# Designing an antibody Fv against InvB

The target is InvB of the type III secretion apparatus, whose residues appear without a prefix: MHYNIAERLRKTLSNMGYPVESSQFDAHSTIEISFTNIPSLYFSVIDDRLWLWSALDWMDSSTFTSWGAELWEELQAALCWVVTGQPVLGQGSEGYELKALVDDHCFDEESRLEELLEGFYVLCVRLSDRFSQSR

The starting binder has heavy (H:) and light (L:) chains, each numbered sequentially: VH: QVQLQQPGAELVKPGASVKLSCKASGYTSVLYSMNWVKQRPGQGLEWIGNIFSGFGVTNYNERFKSKATLTVDTSSSTAYMQLSSLTSDDSAVYYCARRDISYGTLVYWGQGTLVTVSA VL: EIVMTQAAPSVPVTPGESVSISCRSSKSATDSDGYTYLYWFLQRPGQSPQLLIYRASNRLSGVPDRFSGSGSGTAFTLRISRVEAEDVGVYYCLQTEGAKFTFGAGTKLELK

Co-folded model of the target and the binder:
């Protein structure tokens, strides 16, 4: 189970052109995907479950108190291949995190992970554009 | 839906460089990849490389690594390929093409730019 | 490095006949994920290439059912039954590996 998920993830990222080393894909690894314009996205396996998440390091409590309703509005957008159909914004050990539990069927077709990544990326860009500079 | 626009022709001298453009429209997001393909007159297709705008990552066919340089301008949705140190072997049609996620291959193609290298 | 071989540079055909176009790869197109990353394109004179068959055997929407793809591993065939005049052009196989693409040299379909 764990081994197949990591192998599938490595293959899909490789097909998207992201250069990853085979050692990054064991079941205990967190994979970082760097972008030019948003905080990194991460894939982590925790208790045999795959999570996609981002540390929104530009966000603090003032962002939430100033823009809570607008943040709520943005988070209502549907996100494919996520168990809850939407990501969760919460506070982790290192600050605010946007995170999504990946649906088990995300790996049934190669296109599904790409659809998930595009949706998550678009949301991260929108949150950054709308809230990171106007605090 | 997705449309790729390329200039029709470029006439250049040997030893010079040329920068080809490919403008995309019909996209709803900025995360995309652009591929480039060479076709000499009466010859087959050769994949040159691609660039992923969000990642900032390029992949090149080894045969073109010293010839082609790929860049993107995300604000204008335009991809570029610069060809350096032009010779007559570089005279060809150059296509841009976009990978479709569902099919996994090059579904959307520009009309191509004819590059003619002539003294 | 992947090398794609289309042994026949051209194939003459009479309208109404059936033809097969072959493609061989130096490296298996069938990956450990169970997918076969092999594609067929048609380029008509003066036009950009167009996709016909994806993942070895699946027709793109709008492609007539007289086109069929088959094969696995390193050997692939595009079959065209009841060839029509509009089928004239150059047929390319394409293999993908990760983000990299390799075309075959092409097979020209010509009417007799």
């Amino acid at each position: 189970m764990h081994y197949n998920i990591a192998e599938r993830l490595r293959k899909t990222l490789s097909n998207m052109g992201y250069p990853v080393e085979s050692s990054q894909f064991d079941a205990h690894s967190t994979i970082e995907i760097s972008f030019t314009n948003i905080p990194s996205l991460y894939f982590s396996v925790i208790d045999d479950r795959l999570w996609l998440w981002s540390a929104l390091d530009w966000m603090d409590s003032s962002t939430f108190t100033s823009w809570g309703a607008e943040l709520w509005e943005e988070l209502q957008a549907a996100l494919c291949w996520v168990v809850t159909g939407q990501p969760v914004l919460g506070q982790g050990s290192e600050g605010y995190e946007l995170k999504a539990l990946v649906d088990d069927h995300c790996f049934d077709e190669e296109s599904r992970l790409e659809e998930l990544l595009e949706g998550f990326y678009v949301l991260c860009v929108r949150l950054s554009d709308r809230f990171s500079q106007s605090r | 839906q997705v449309q790729l626009q390329q200039p029709g022709a470029e006439l250049v001298k040997p030893g010079a460089s040329v920068k080809l453009s490919c403008k995309a429209s019909g996209y709803t997001s900025v995360l995309y990849s652009m591929n480039w393909v060479k076709q000499r007159p009466g010859q087959g297709l050769e994949w040159i490389g691609n660039i992923f705008s969000g990642f900032g990552v390029t992949n090149y066919n080894e045969r073109f690594k010293s010839k082609a340089t790929l860049t993107v301008d995300t604000s204008s949705s335009t991809a570029y390929m610069q060809l350096s140190s032009l010779t007559s072997d570089d005279s060809a049609v150059y296509y841009c093409a976009r990978r479709d996620i569902s099919y996994g291959t090059l579904v959307y193609w520009g009309q191509g730019t004819l590059v003619t290298v002539s003294a | 490095e992947i090398v794609m071989t289309q042994a026949a540079p051209s194939v003459p055909v009479t309208p109404g006949e059936s033809v097969s176009i072959s493609c061989r790869s130096s490296k298996s197109a069938t990956d450990s994920d169970g997918y076969t990353y092999l594609y067929w394109f048609l380029q008509r004179p003066g036009q950009s290439p167009q996709l016909l068959i994806y993942r070895a055997s699946n027709r793109l929407s709008g492609v007539p059912d007289r086109f069929s793809g088959s094969g696995s591993g390193t050997a692939f065939t595009l079959r065209i039954s009841r060839v029509e005049a509009e089928d004239v052009g150059v047929y390319y196989c394409l293999q993908t590996e990760g983000a990299k693409f390799t075309f075959g040299a092409g097979t020209k379909l010509e009417l007799k």

All structures and outcomes here come from prediction, and no affinity has been measured.

1. What does H:V30P do in CDR-H1, where valine rests against the helical residue Y121? The design scores above the start and becomes the reference. Proline keeps that contact, while H:L31 gains F35, H:I101 gains E118, and H:S53 forms a backbone hydrogen bond to T36. Proline's rigidity may hold the loop in a useful shape.

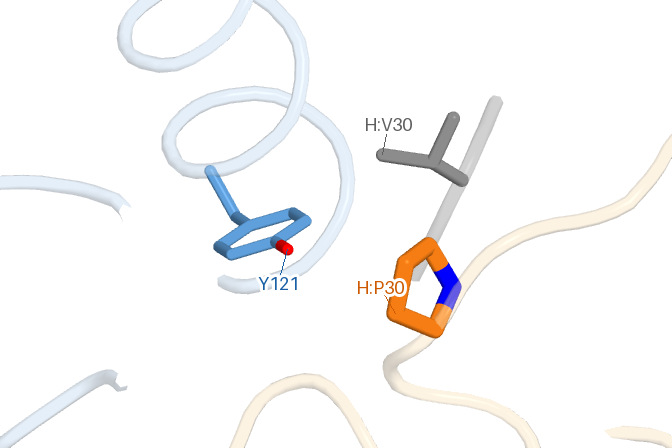
H:V30P beside Y121, with the old side chain gray, the new one orange and target residues blue. In every panel, a dashed line is a polar contact in that particular model; the description keeps to bonds found in a majority of the models.

2. Next door, H:L31 nestles among M16, F35, E118 and Y121, so how does H:L31D fare? It scores far below the reference, and no reliable pose emerges. Aspartate probably pays heavily for bringing a charge into largely nonpolar surroundings, close to the acidic E118.

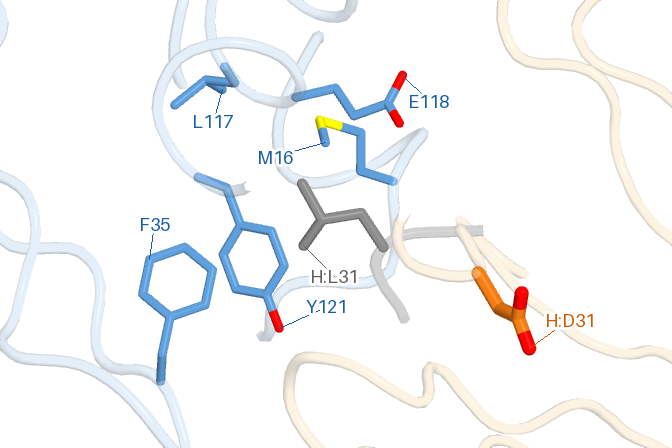
H:L31D with M16, F35, E118 and Y121.

3. What follows from H:S29Y+H:G54W, given that the serine grazes E118 and Y121 and the CDR-H2 glycine bonds to T36 through its backbone? The pair is greatly inferior by the score and cannot be placed with confidence. Either large ring could crowd the interface, but their effects cannot be separated.

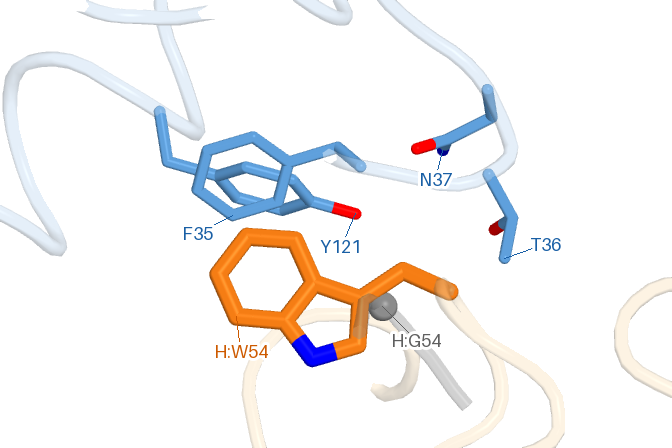
H:G54W with F35, T36, N37 and Y121.

4. And H:G54H+L:G98D, which replaces that same glycine and another in CDR-L3 that brushes S14 and N15? The modelled interaction gets stronger, and both replacements enter the reference. Histidine preserves the backbone pairing with T36 and leans on F35, while aspartate hydrogen-bonds to S14. Each adds a contact that glycine cannot offer, so either could be responsible.

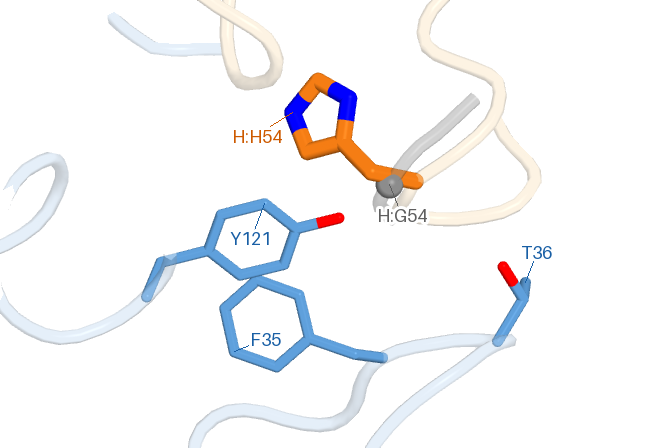
H:G54H with F35, T36 and Y121.

5. H:Y32 hydrogen-bonds to E114 and H:G56 skims T36, so what comes of H:Y32S+H:G56S? The score is about level, and the reference stays. H:S32 has no lasting target contact, and H:S56 remains peripheral. The tyrosine's bond seems dispensable, though new light-chain contacts with E109 and E110 may compensate.

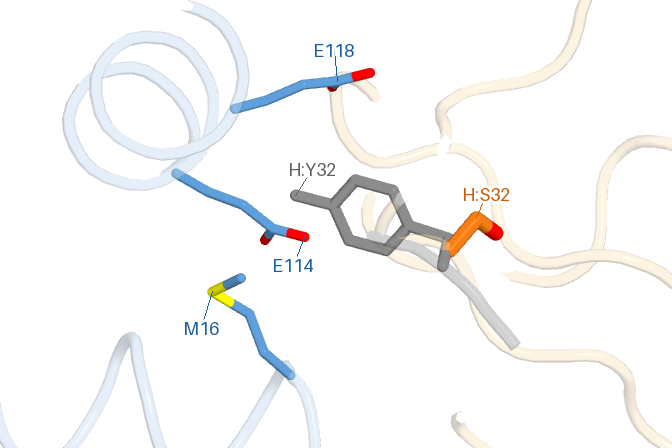
H:Y32S with M16, E114 and E118.

6. How does H:F55Q+H:R99K compare, when the phenylalanine lies against G17, Y18 and F35 and the CDR-H3 arginine forms a salt bridge with E114? It scores far below the reference, without a trustworthy pose. Glutamine gives up a hydrophobic ring, and lysine keeps the charge but changes its reach and bonding geometry. Either could be costly.

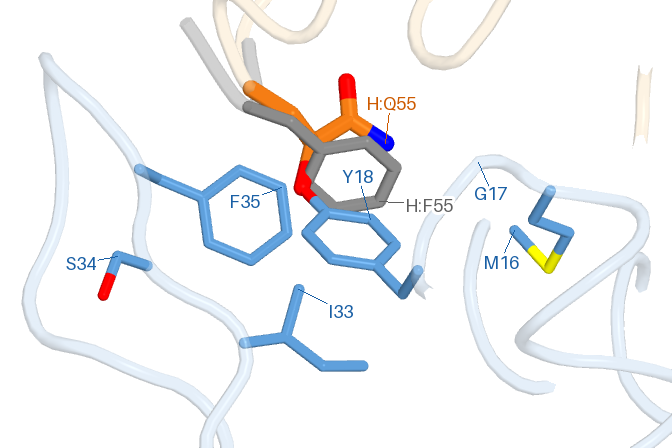
H:F55Q with G17, Y18 and F35.

7. What about L:S32Y+L:D98Y, replacing a serine just within reach of E7 and the aspartate bonded to S14? By the score, this is far inferior. L:Y32 does contact E7 and K11 and bond to R8, and L:Y98 rests on S14. However, the side-chain bond to S14 disappears, as do bonds from H:S53 to T36 and L:Y35 to E110. The added bulk may shift the binder's seating.

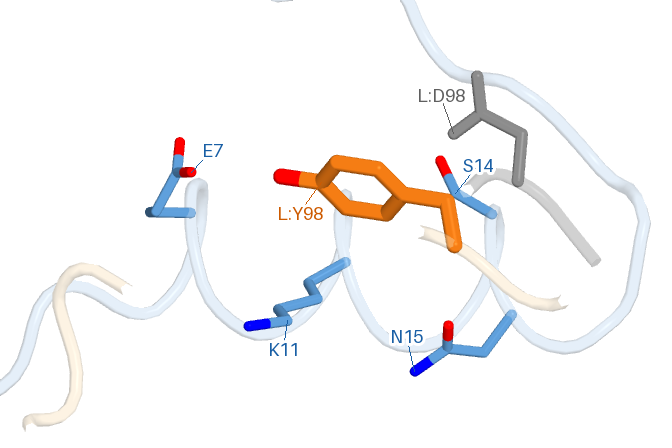
L:D98Y with K11, S14 and N15.

8. In CDR-L1, L:Y37 lies against K11, so where does L:Y37E leave the design? The modelled interaction gets weaker. Glutamate forms a salt bridge with K11 but also sits near E110. Repulsion from that acid, together with the loss of the ring, plausibly outweighs the new pairing.

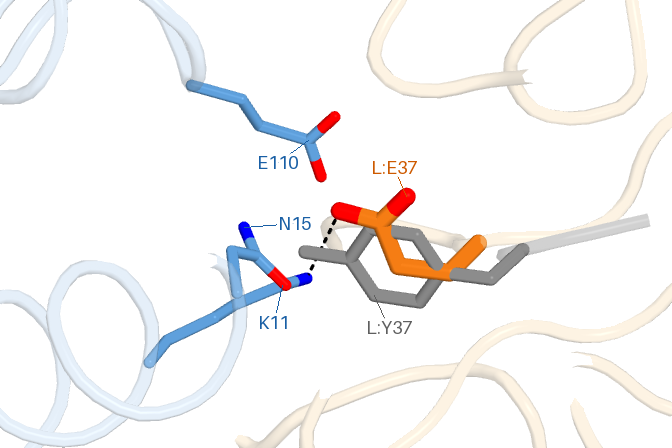
L:Y37E with K11, N15 and E110.

9. What happens with H:F52L+L:D33N, where the phenylalanine covers M16 and G17 and the aspartate lightly meets K11? The pair scores above the reference and takes its place. Leucine sits against G17 and Y18, while H:F55 reaches I33 and H:V57 reaches Y18. Asparagine only grazes R8. CDR-H2 may now fit better, though removing the light-chain charge could also contribute.

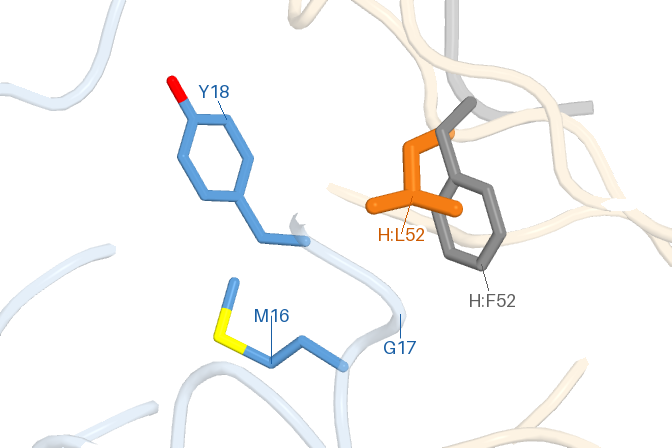
H:F52L with M16, G17 and Y18.

10. With H:L52 on G17 and Y18, and H:R99 paired with E114, what does H:L52I+H:R99D bring? The result is far inferior by the score, and its placement is uncertain. Aspartate would face E114 with a like charge, an obvious suspect. Isoleucine's branching near the backbone might also fit poorly.

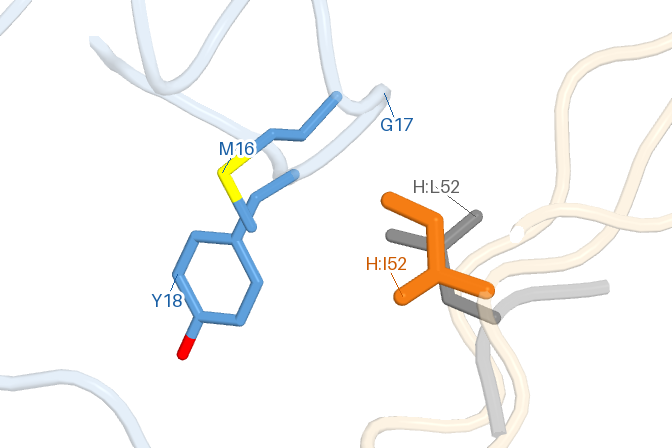
H:L52I with M16, G17 and Y18.

11. H:S29 now hydrogen-bonds to E118, and L:A99 skirts S14 through G17, so how does H:S29Y+L:A99V do? It scores far below the reference and yields no dependable pose. Both positions may have little spare room. H:S29Y is shared with trial 3, which casts suspicion on it without isolating it.

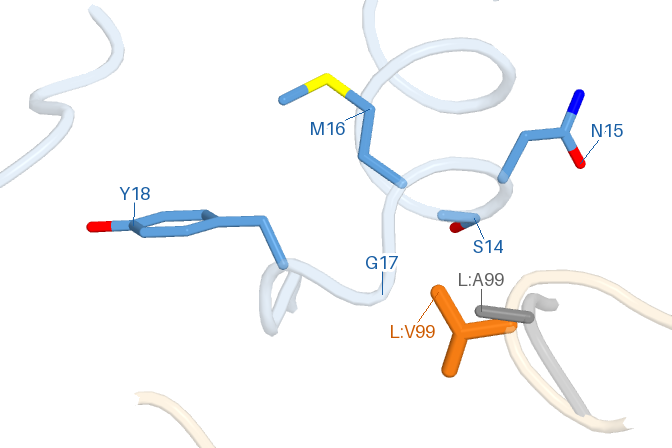
L:A99V with S14, N15, M16 and G17.

12. What is the effect of H:L52F+H:F55M, with the leucine on G17 and Y18 and the phenylalanine spanning M16, Y18, I33 and F35? The modelled interaction weakens. H:F52 returns to M16 and G17, while methionine holds only Y18 and F35. A flexible chain may cover this hydrophobic patch less well than a ring, although the reversal at H:52 could share the blame.

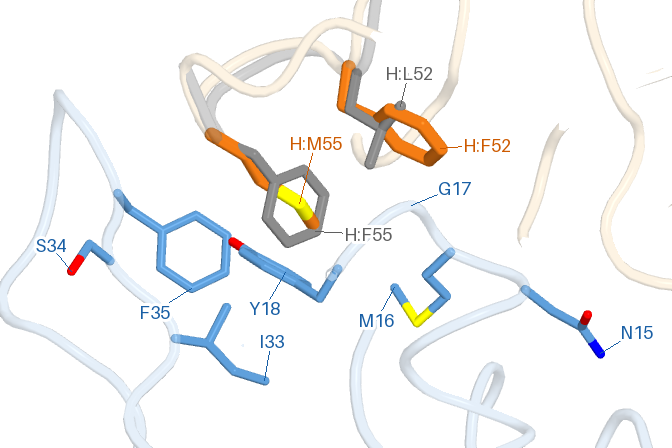
H:L52F+H:F55M with M16, G17, Y18, I33 and F35.

13. What does H:G56D do at a position that only brushes T36? The score hardly moves, and the reference is retained. Aspartate stays just as marginal, suggesting that this edge tolerates a charge. New contacts elsewhere, including a salt bridge from L:R55 to E110, bring no clear gain.

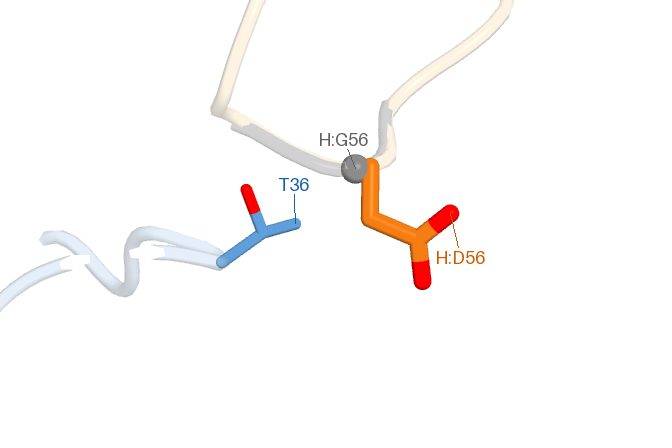
H:G56D beside T36.

14. L:Y35 rests on E110 and hydrogen-bonds to its backbone, so what comes of L:Y35F? The designs score about the same, and tyrosine stays. Phenylalanine loses the bond but lies against both E109 and E110. The ring seems able to serve this loop without its hydroxyl.

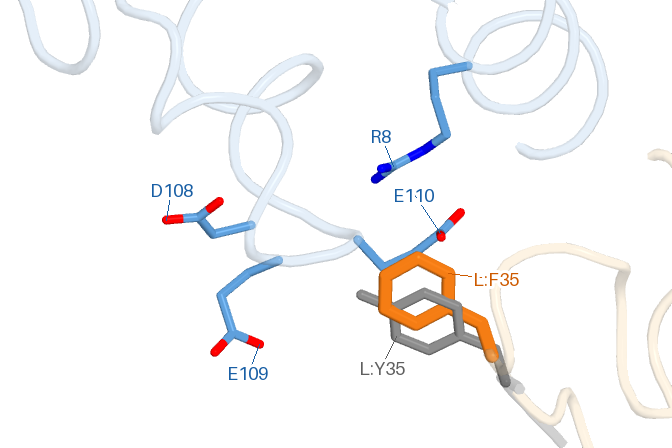
L:Y35F with E109 and E110.

15. How does H:L52I+L:N33R fare, replacing the leucine on G17 and Y18 and the asparagine at the fringe of R8? It is far inferior by the score, with no convincing pose. Arginine could be repelled by R8 and K11. Yet H:L52I also appears in trial 10, so its shape remains a possible cause.

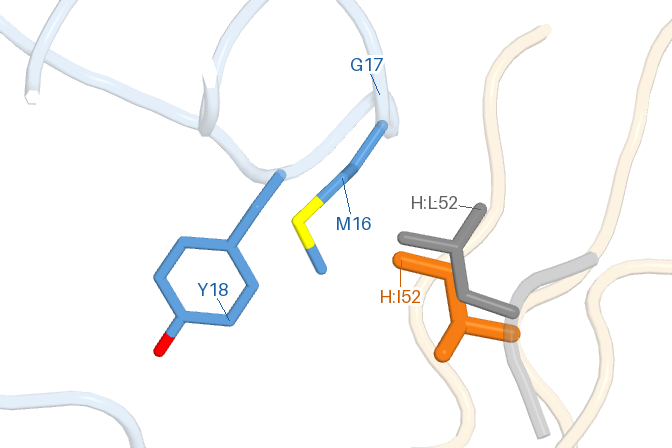
H:L52I with M16, G17 and Y18.

16. And H:L52F+H:N59D, which changes that leucine along with an asparagine bonded to the backbone of G17? The pair scores far below the reference, and the pose is unresolved. Earlier designs dock with H:F52, so H:N59D is the likelier culprit. If the amide donates a hydrogen bond to G17's carbonyl, aspartate could not take over.

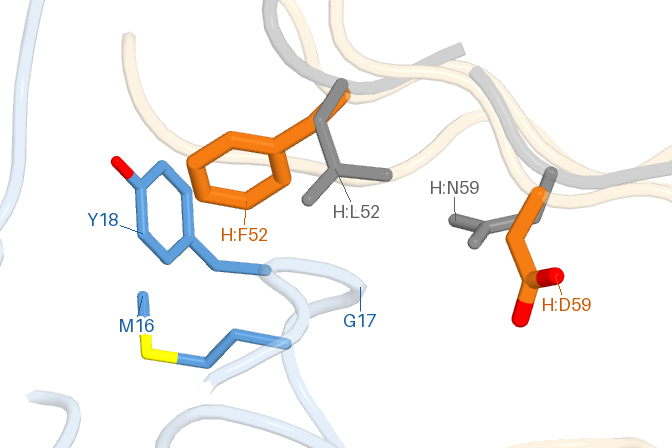
H:L52F+H:N59D with M16, G17 and Y18.

17. What results from H:L31F+H:G56I, where leucine contacts F35, E118 and Y121 and glycine skims T36? The modelled interaction gets weaker. Phenylalanine additionally reaches M16 and L117, isoleucine grazes S34 through T36, and H:H54 loses N37. The contacts do not clearly explain the decline, though either larger side chain might strain the fit.

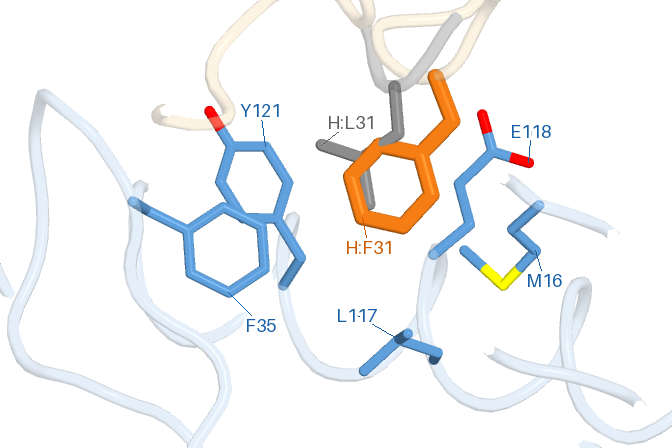
H:L31F with M16, F35, L117, E118 and Y121.

The best design is the reference from trial 9, which carries H:V30P+H:F52L+H:G54H+L:D33N+L:G98D and scores far above the start, with a confidently predicted interface: VH: QVQLQQPGAELVKPGASVKLSCKASGYTSPLYSMNWVKQRPGQGLEWIGNILSHFGVTNYNERFKSKATLTVDTSSSTAYMQLSSLTSDDSAVYYCARRDISYGTLVYWGQGTLVTVSA VL: EIVMTQAAPSVPVTPGESVSISCRSSKSATDSNGYTYLYWFLQRPGQSPQLLIYRASNRLSGVPDRFSGSGSGTAFTLRISRVEAEDVGVYYCLQTEDAKFTFGAGTKLELK

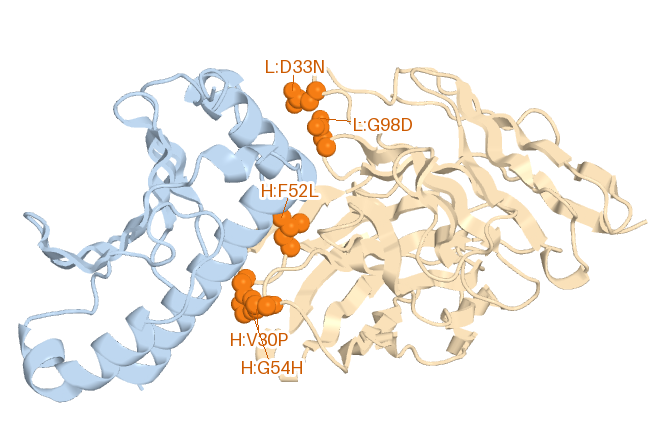
The final complex, with InvB pale blue, the binder pale orange and side chains that differ from the start as orange spheres.

What does InvB want from a binder? The predictions favor a closely fitted, mostly nonpolar heavy-chain surface. In CDR-H1, that means proline at H:30 against Y121 and V122, and leucine at H:31 against F35, E118 and Y121. In CDR-H2, it means leucine at H:52 on G17 and Y18, an aromatic H:F55 across M16, Y18, I33 and F35, and H:V57 on Y18 and P19.

Around this core, the favored design places hydrogen bonds from H:S29 to E118, H:H54 to Y121 and T36, and H:N59 to the backbone of G17. H:R99 supplies a positive charge for E114, with H:I101 packed alongside, while rings at L:35 and L:37 cover E110 and K11. Small polar residues at L:33 and L:98 accompany the gains, though their individual value is unknown.

The predictions argue against acids at H:31 and L:37 and, less certainly because these come in paired replacements, at H:59 and H:99. Tyrosine at H:29, tryptophan at H:54, isoleucine at H:52, loss of the H:55 ring and added bulk at the light-chain edge deserve similar caution. Against this target, an extra contact appears to help only when its shape and charge also suit the neighboring residues.